# Minibinder substitutions against a Paenibacillus M67 family metallopeptidase

The binder covers a helical face of the target, an M67 family metallopeptidase from Paenibacillus, along with neighboring strands and loops. Aromatic and aliphatic side chains lie among charged ones on this surface. All structures and binding changes here are predicted, not measured.

Target: MIRIDRSVWEQMIGHCRLALPREACGALFGPKGDSGTPAVTFLSPIANRAKSPETEFAFDAKDWIYSLYEAERSNRQLLGIFHSHPMTSGTPSALDMAGASHNRLGYWIVSFARPEQPIVRVYRLEEAIGGSREFTPIPYSVI

Starting binder, 65 residues: MLSIEERIEAVLEIAERFLNSDDDDFRFTKEEIRRIKQVKEKYSEDDGDDTIIIMVDVLIFNARR

Predicted complex (target, then binder):
């Protein structure tokens, strides 16, 4: 069970909504050194540098490094990344799976397929039979 | 031999130089690349703090130029 602060949840959706019809993206952090499951308490927006930004995302390198640098300086750890689907469901695409390498991160998707009722899903990258990698949905709660 | 804390500070210094660069032709020094790779080796063994490991991976990717 992943936990996310309500203010960050609302910030994530708002950031993604303002970017429509383009995909938005960013990173999600929580406190370091927590022996339990830390909550997502901080969001860093990251510019989308994809060539086709209405259907793809790619992190701007400096925004990405800045978010990680500031997290380390602030004693936070990376808990996940997020991006939006302006027109499609919260189901990950094959491109969404590219580049993921750690099974401890939450991979969040904000879908505006129903614009008045955006849907948020969280996935974990897991290894399937034969060594392929798949996104498995996981539950979360807004706190 | 550098401590874990000293290696983390080296990565943060290298990241800061990258972030402050205004030059599209920015290049890491040979020593910076060496230090980034040393941190990657150690943190892979510890399997601990993903933030530093991911930052190192992004820096290594951008260091190829």
């Amino acid at each position: 069970m992943i936990r996310i602060d309500r203010s960050v949840w609302e910030q994530m959706i708002g950031h993604c909504r303002l970017a429509l019809p383009r995909e938005a993206c960013g990173a999600l952090f929580g406190p370091k050194g927590d022996s339990g499951t830390p909550a997502v308490t901080f969001l860093s927006p990251i510019a989308n540098r994809a060539k086709s930004p209405e259907t793809e995302f790619a992190f701007d390198a400096k925004d990405w490094i800045y978010s990680l640098y500031e997290a380390e300086r602030s004693n936070r750890q990376l808990l996940g990344i997020f991006h939006s689907h302006p027109m499609t469901s919260g189901t990950p695409s094959a491109l969404d799976m590219a580049g993921a390498s750690h099974n401890r991160l939450g991979y969040w998707i904000v879908s505006f397929a129903r614009p008045e009722q955006p849907i948020v899903r969280v996935y974990r990258l897991e290894e399937a039979i034969g060594g392929s990698r798949e996104f498995t949905p996981i539950p979360y709660s807004v706190i | 031999m550098l401590s874990i804390e000293e290696r983390i500070e080296a990565v943060l210094e290298i990241a800061e130089r990258f972030l402050n660069s205004d030059d599209d032709d920015f290049r890491f020094t040979k020593e910076e690349i060496r230090r980034i790779k040393q941190v990657k080796e150690k943190y892979s063994e510890d399997d601990g703090d993903d933030t530093i490991i991911i930052m190192v991976d992004v820096l290594i990717f951008n260091a190829r130029r």

Binder helices 1 and 3 meet the target helix spanning A61 to R73, and the start of helix 3 reaches the target's H102–L105 loop. Each variant is a set of binder substitutions made on the incumbent, the best design so far.

## F18L + D49A + I54S

Binder F18 rests against target A61, K62 and I65, D49 forms a salt bridge with target K32, and I54 contacts target W64 and H102. Predicted affinity is far lower than the incumbent's. L18 keeps only K62, A49 loses the bridge, and S54 touches just L68. Lost hydrophobic coverage is a likely cause.

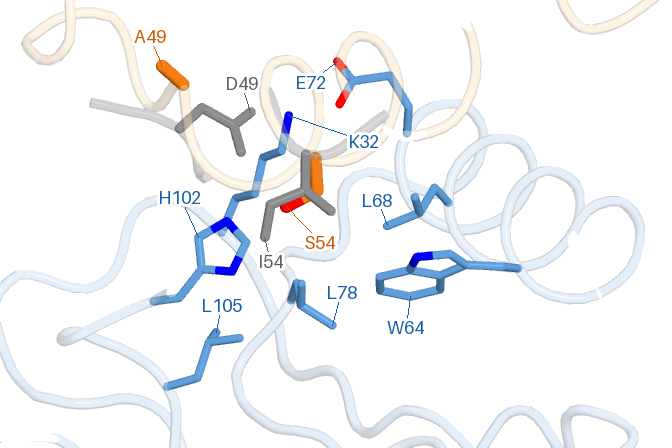
I54S and D49A near target K32, W64, L68 and H102, with old side chains gray, new ones orange and target residues blue. Here and below, any dashes link polar atoms that lie close in one sampled model; a bond that most other predictions lack is treated as absent in the text.

## I53Y

Binder I53 only grazes target H102. Modelled binding shows about no change from the incumbent. Y53 finds no lasting partner, suggesting that this position contributes little.

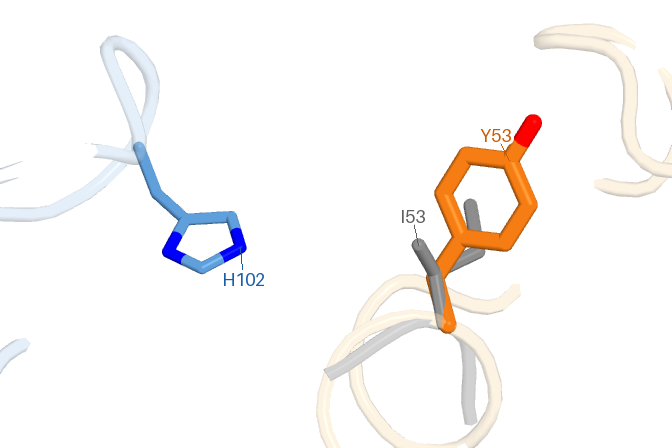
I53Y near target H102.

## L12F + D50Y + M55Q

Binder L12 contacts target Y69 and E72, D50 pairs with target R104, and M55 covers target L68 and Y69. The predicted verdict is a loss. F12 keeps both partners and Y50 lies against H102, R104 and L105, but Q55 loses Y69. A polar amide may suit that nonpolar patch poorly.

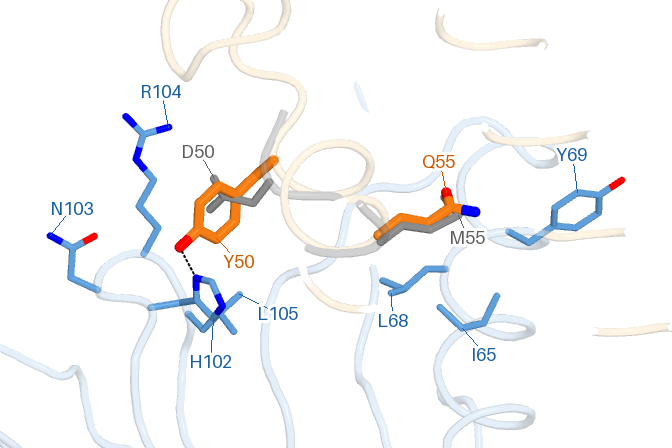
D50Y and M55Q with target L68, Y69, H102, R104 and L105.

## D50L

Binder D50 makes a salt bridge to target R104. Computed affinity after D50L stands above the incumbent's, and the substitution carries forward. L50 nestles against H102, R104 and L105, while binder G48 gains a backbone hydrogen bond to R104. Leucine's fit against the loop apparently outweighs a charge pair that must compete with water.

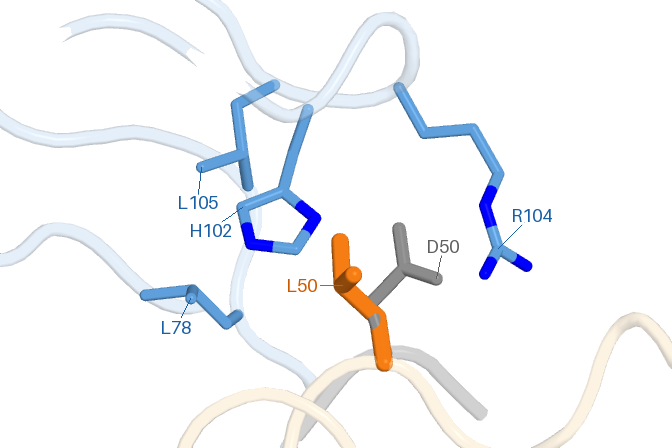
D50L with target L78, H102, R104 and L105.

## A15P + I53V + I54V

Binder A15 brushes target I65 and Y69, I53 brushes target H102 and R104, and I54 contacts target W64, L68 and H102. The variant's predicted affinity is much lower. P15 meets Y69 and V54 adds L78, but binder L50 loses H102. Proline probably strains helix 1, since it cannot donate a backbone hydrogen bond.

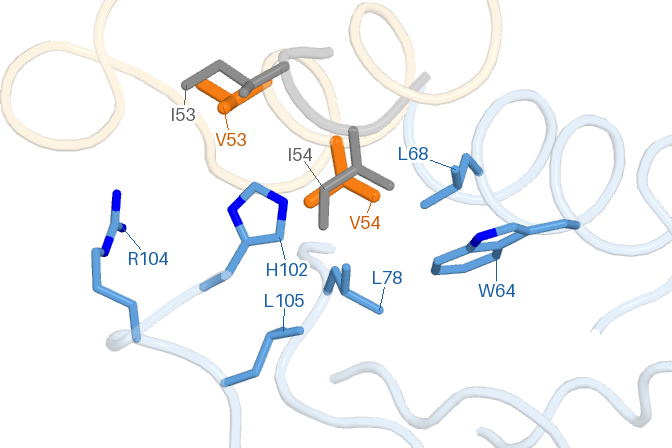
I54V and I53V with target W64, L68, L78 and H102.

## A15G + L50K + I53F + M55L

Binder A15 and I53 touch the target lightly, L50 sits against target H102, R104 and L105, and M55 covers target L68 and Y69. The prediction is a large regression from the incumbent. G15 and F53 make no lasting contact, L55 trades Y69 for I65, and K50 puts a positive charge beside R104. Repulsion and a glycine-loosened helix may both contribute.

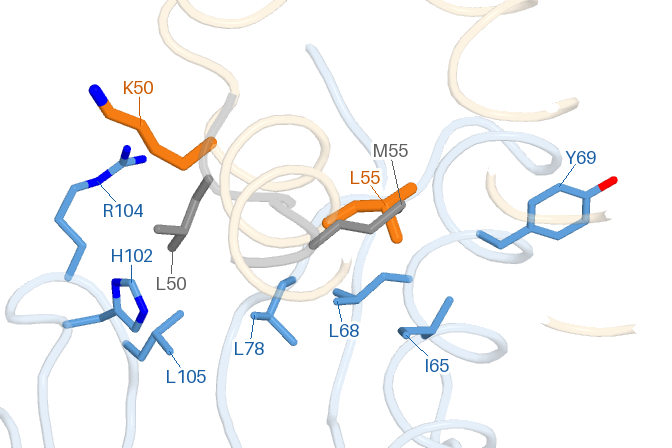
M55L and L50K with target I65, L68, Y69 and R104.

## L12F + A15I + S21G + I53D

Binder L12 contacts target Y69 and E72, A15 and I53 make glancing contacts, and S21 hydrogen-bonds to target K62. The computed verdict is a heavy loss. I15 presses against I65 and Y69, F12 loses E72, G21 keeps only its backbone bond, and D53 has no partner. Binder L19 also loses Y69, so added bulk may crowd helix 1 out of position.

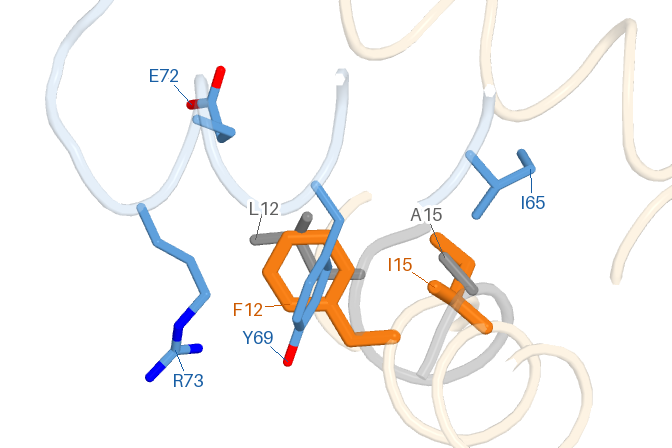
L12F and A15I with target I65, Y69, E72 and R73.

## E13K + T51I + D57E

Binder E13 has no target partner, T51 touches target L68 and hydrogen-bonds to the target's L78 backbone, and D57 grazes target H102. Predicted affinity stands above the incumbent's, and all three carry forward. I51 spans L68, A71, E72 and Q77, E57 hydrogen-bonds to H102, and K13 stays clear. Fuller packing and glutamate's longer reach are both plausible causes.

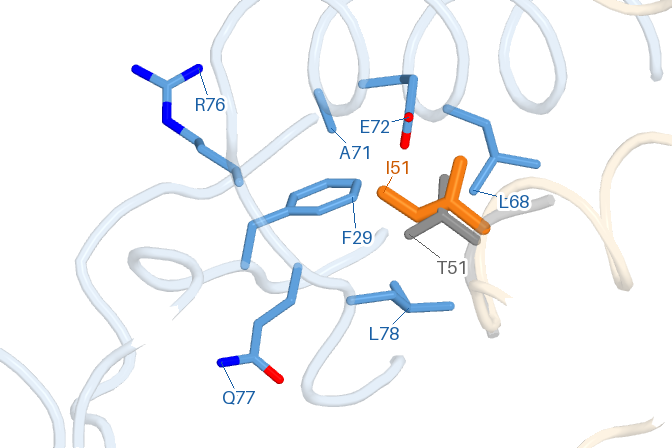
T51I with target L68, A71, E72, Q77 and L78.

## F18M + D46Q + I51L + V58P

Binder F18 contacts target A61, K62 and I65, D46 is free, I51 spans target L68, A71, E72 and Q77, and V58 meets target W64 and I65. Modelled affinity is far lower, and the binder shifts on the target. M18 keeps its partners, but L51 disengages, P58 only skims W64, and Q46 brushes R104. Proline may distort helix 3, so leucine itself need not be at fault.

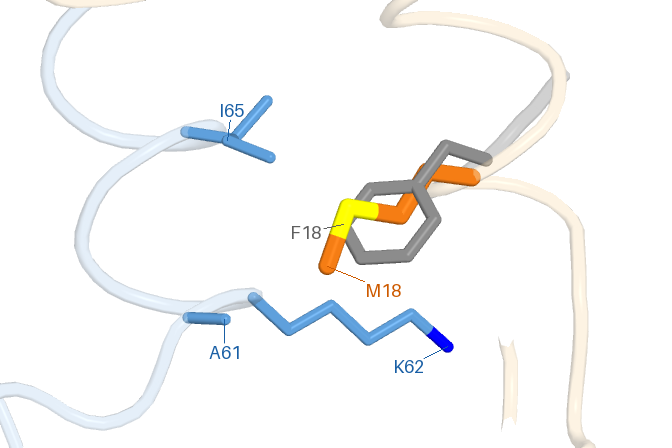
F18M with target A61, K62 and I65.

## L12K + D46N + L50F + E57S

Binder L12 contacts target Y69 and E72, D46 is free, L50 lies along the target loop, and E57 bonds to target H102. Predicted binding regresses sharply. K12 gains a salt bridge with E72 and N46 stays free, but F50 loses R104 and S57 loses H102. A poorer grip on the loop may outweigh the new charge pair.

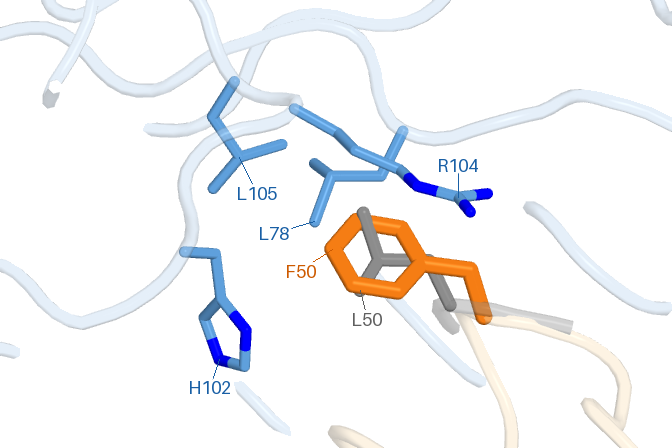
L50F with target L78, H102, R104 and L105.

## R7Q + D47G + D49N + N62M

Binder R7 and D47 have no lasting target contacts, D49 pairs with target K32 but sits near the like-charged target E72, and N62 grazes target A61. The predicted verdict is a gain, and all four carry forward. N49 hydrogen-bonds to E72, M62 settles against A61, and binder E45 reaches H102, while Q7 and G47 remain free. Relief of repulsion at E72 is one possible reason.

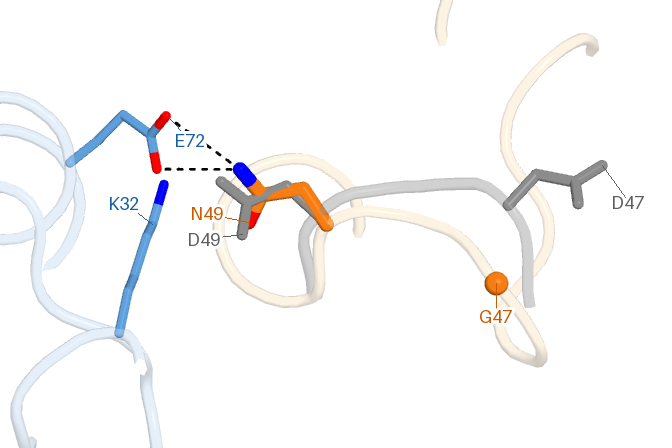
D49N and D47G with target K32 and E72.

## E9Q + I36L + N49S + M62E

Binder E9 pairs with target R73, I36 is off the interface, N49 bonds to target E72, and M62 touches target A61. Expected affinity stands about level with the incumbent's, which is retained. Q9 loses the bridge, S49 only brushes E72, and E62 still meets A61. The lost bonds may be minor, or offset as binder S21 gains a hydrogen bond to K62 and M55 regains I65.

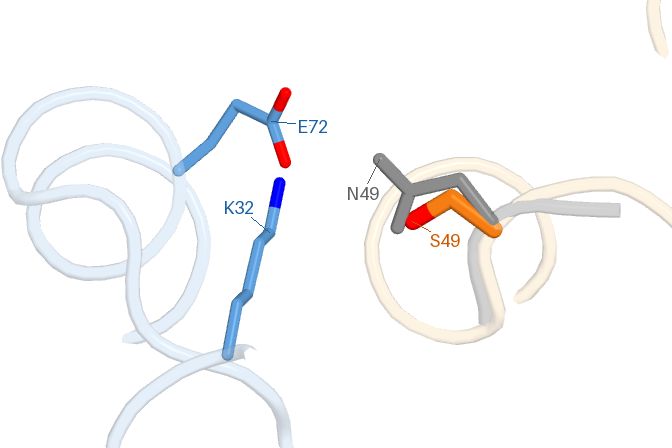
N49S with target K32 and E72.

## E9L + E45M + N49I + L50I

Binder E9 pairs with target R73, E45 bonds to target H102 and R104, N49 bonds to target E72, and L50 contacts target L78, R104 and L105. Computed affinity is lower. L9, M45 and I49 all disengage, I50 touches only H102, and binder G48 loses its bond to R104. Nonpolar side chains apparently offer little where they find nothing to cover.

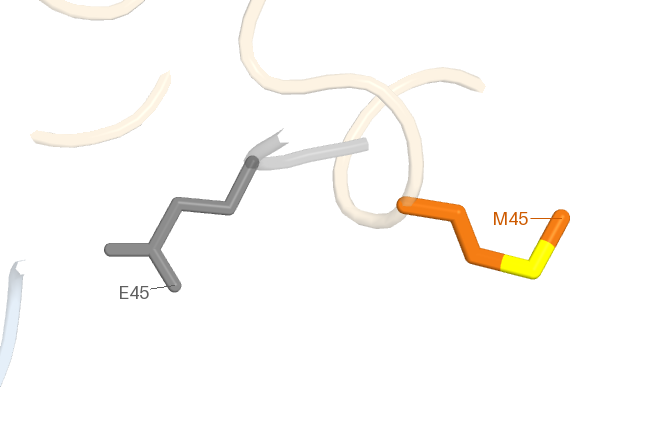
E45M, with the old binder laid onto the new pose and no target residue close enough to draw.

## L12I + D46S + L50I + I51W

Binder L12 contacts target Y69, E72 and R73, D46 grazes target R104, L50 meets target L78, R104 and L105, and I51 spans target L68, A71, E72 and Q77. The prediction is a large regression. I12 keeps only Y69, S46 is free, and I50 touches H102 and L105. W51 hydrogen-bonds to E72 but loses A71 and Q77, suggesting that its ring is too bulky.

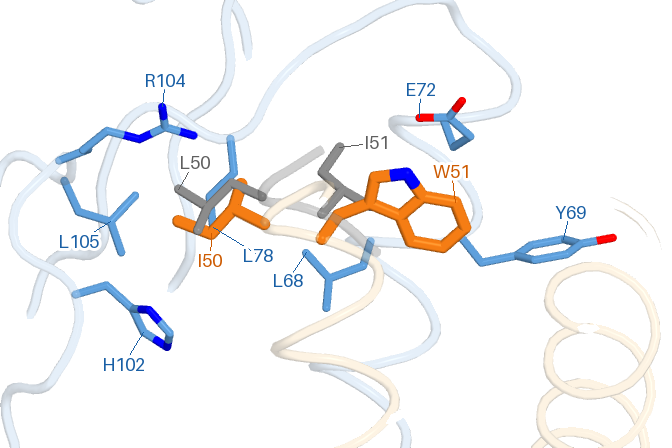
I51W and L50I with target L68, E72, H102 and L105.

## I8T + D23T + E41K + Y43F

Binder I8 just reaches target E72, while D23, E41 and Y43 have no lasting target contacts. The modelled verdict is a gain, and all four carry forward. T8 still grazes E72 and the others stay clear. Binder M55 regains I65 and V58 regains W64, but E45 lets go of the loop. The contacts do not clearly explain this result.

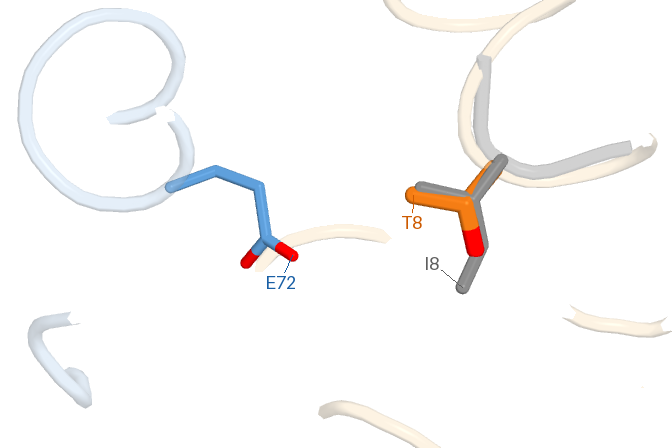
I8T beside target E72.

## R35I + I36F + S44E

Binder R35, I36 and S44 lie in helix 2, without target partners. Predicted affinity stands roughly level with the incumbent's, which is retained. The replacements also stay off the target, which probably explains the tie, although binder V58 loses W64.

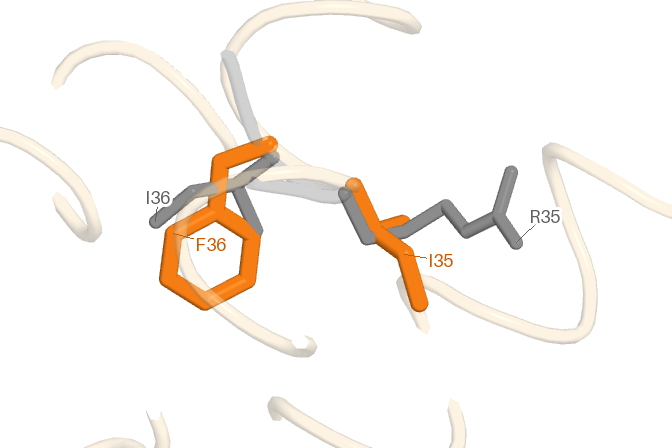
R35I and I36F, with no target residue close enough to draw.

## What the predictions favor

The best design carries R7Q + I8T + E13K + D23T + E41K + Y43F + D47G + D49N + D50L + T51I + D57E + N62M. It is predicted to bind far better than the start, with a confidently modelled interface.

Final binder: MLSIEEQTEAVLKIAERFLNSDTDDFRFTKEEIRRIKQVKKKFSEDGGNLIIIIMVEVLIFMARR

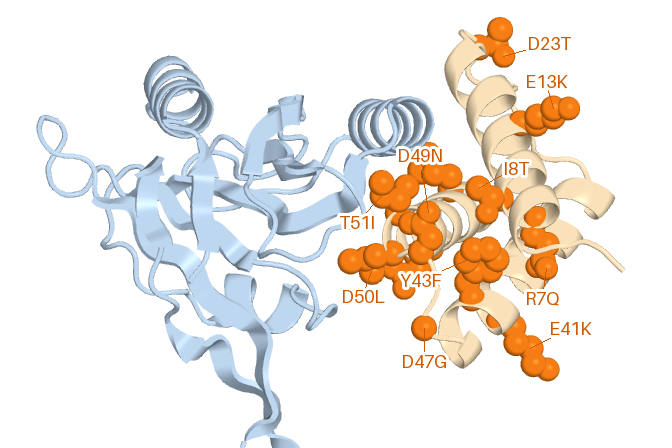
The final complex, with the target pale blue, the binder pale orange and side chains that differ from the start as orange spheres.

The predictions favor a hydrophobic core over target W64, I65, L68 and Y69, supplied by binder L12, F18, L19, I54, M55, V58 and L59. At the core's edge they favor leucine at binder position 50, against the target's H102–L105 loop, and isoleucine at 51, against target A71 and Q77. D50L is the only predicted gain isolated to one substitution, so the other preferences are less certain.

Around the rim, the favored design has neutral, polar N49 beside target E72 and E57 reaching target H102. The salt bridge from binder E9 to target R73 appears less important.

Variants that fare poorly in the predictions suggest avoiding proline within the contacting helices, replacements for binder A15, polar side chains at 54 and 55, positive charge beside target R104, and aromatic rings at 50 or 51.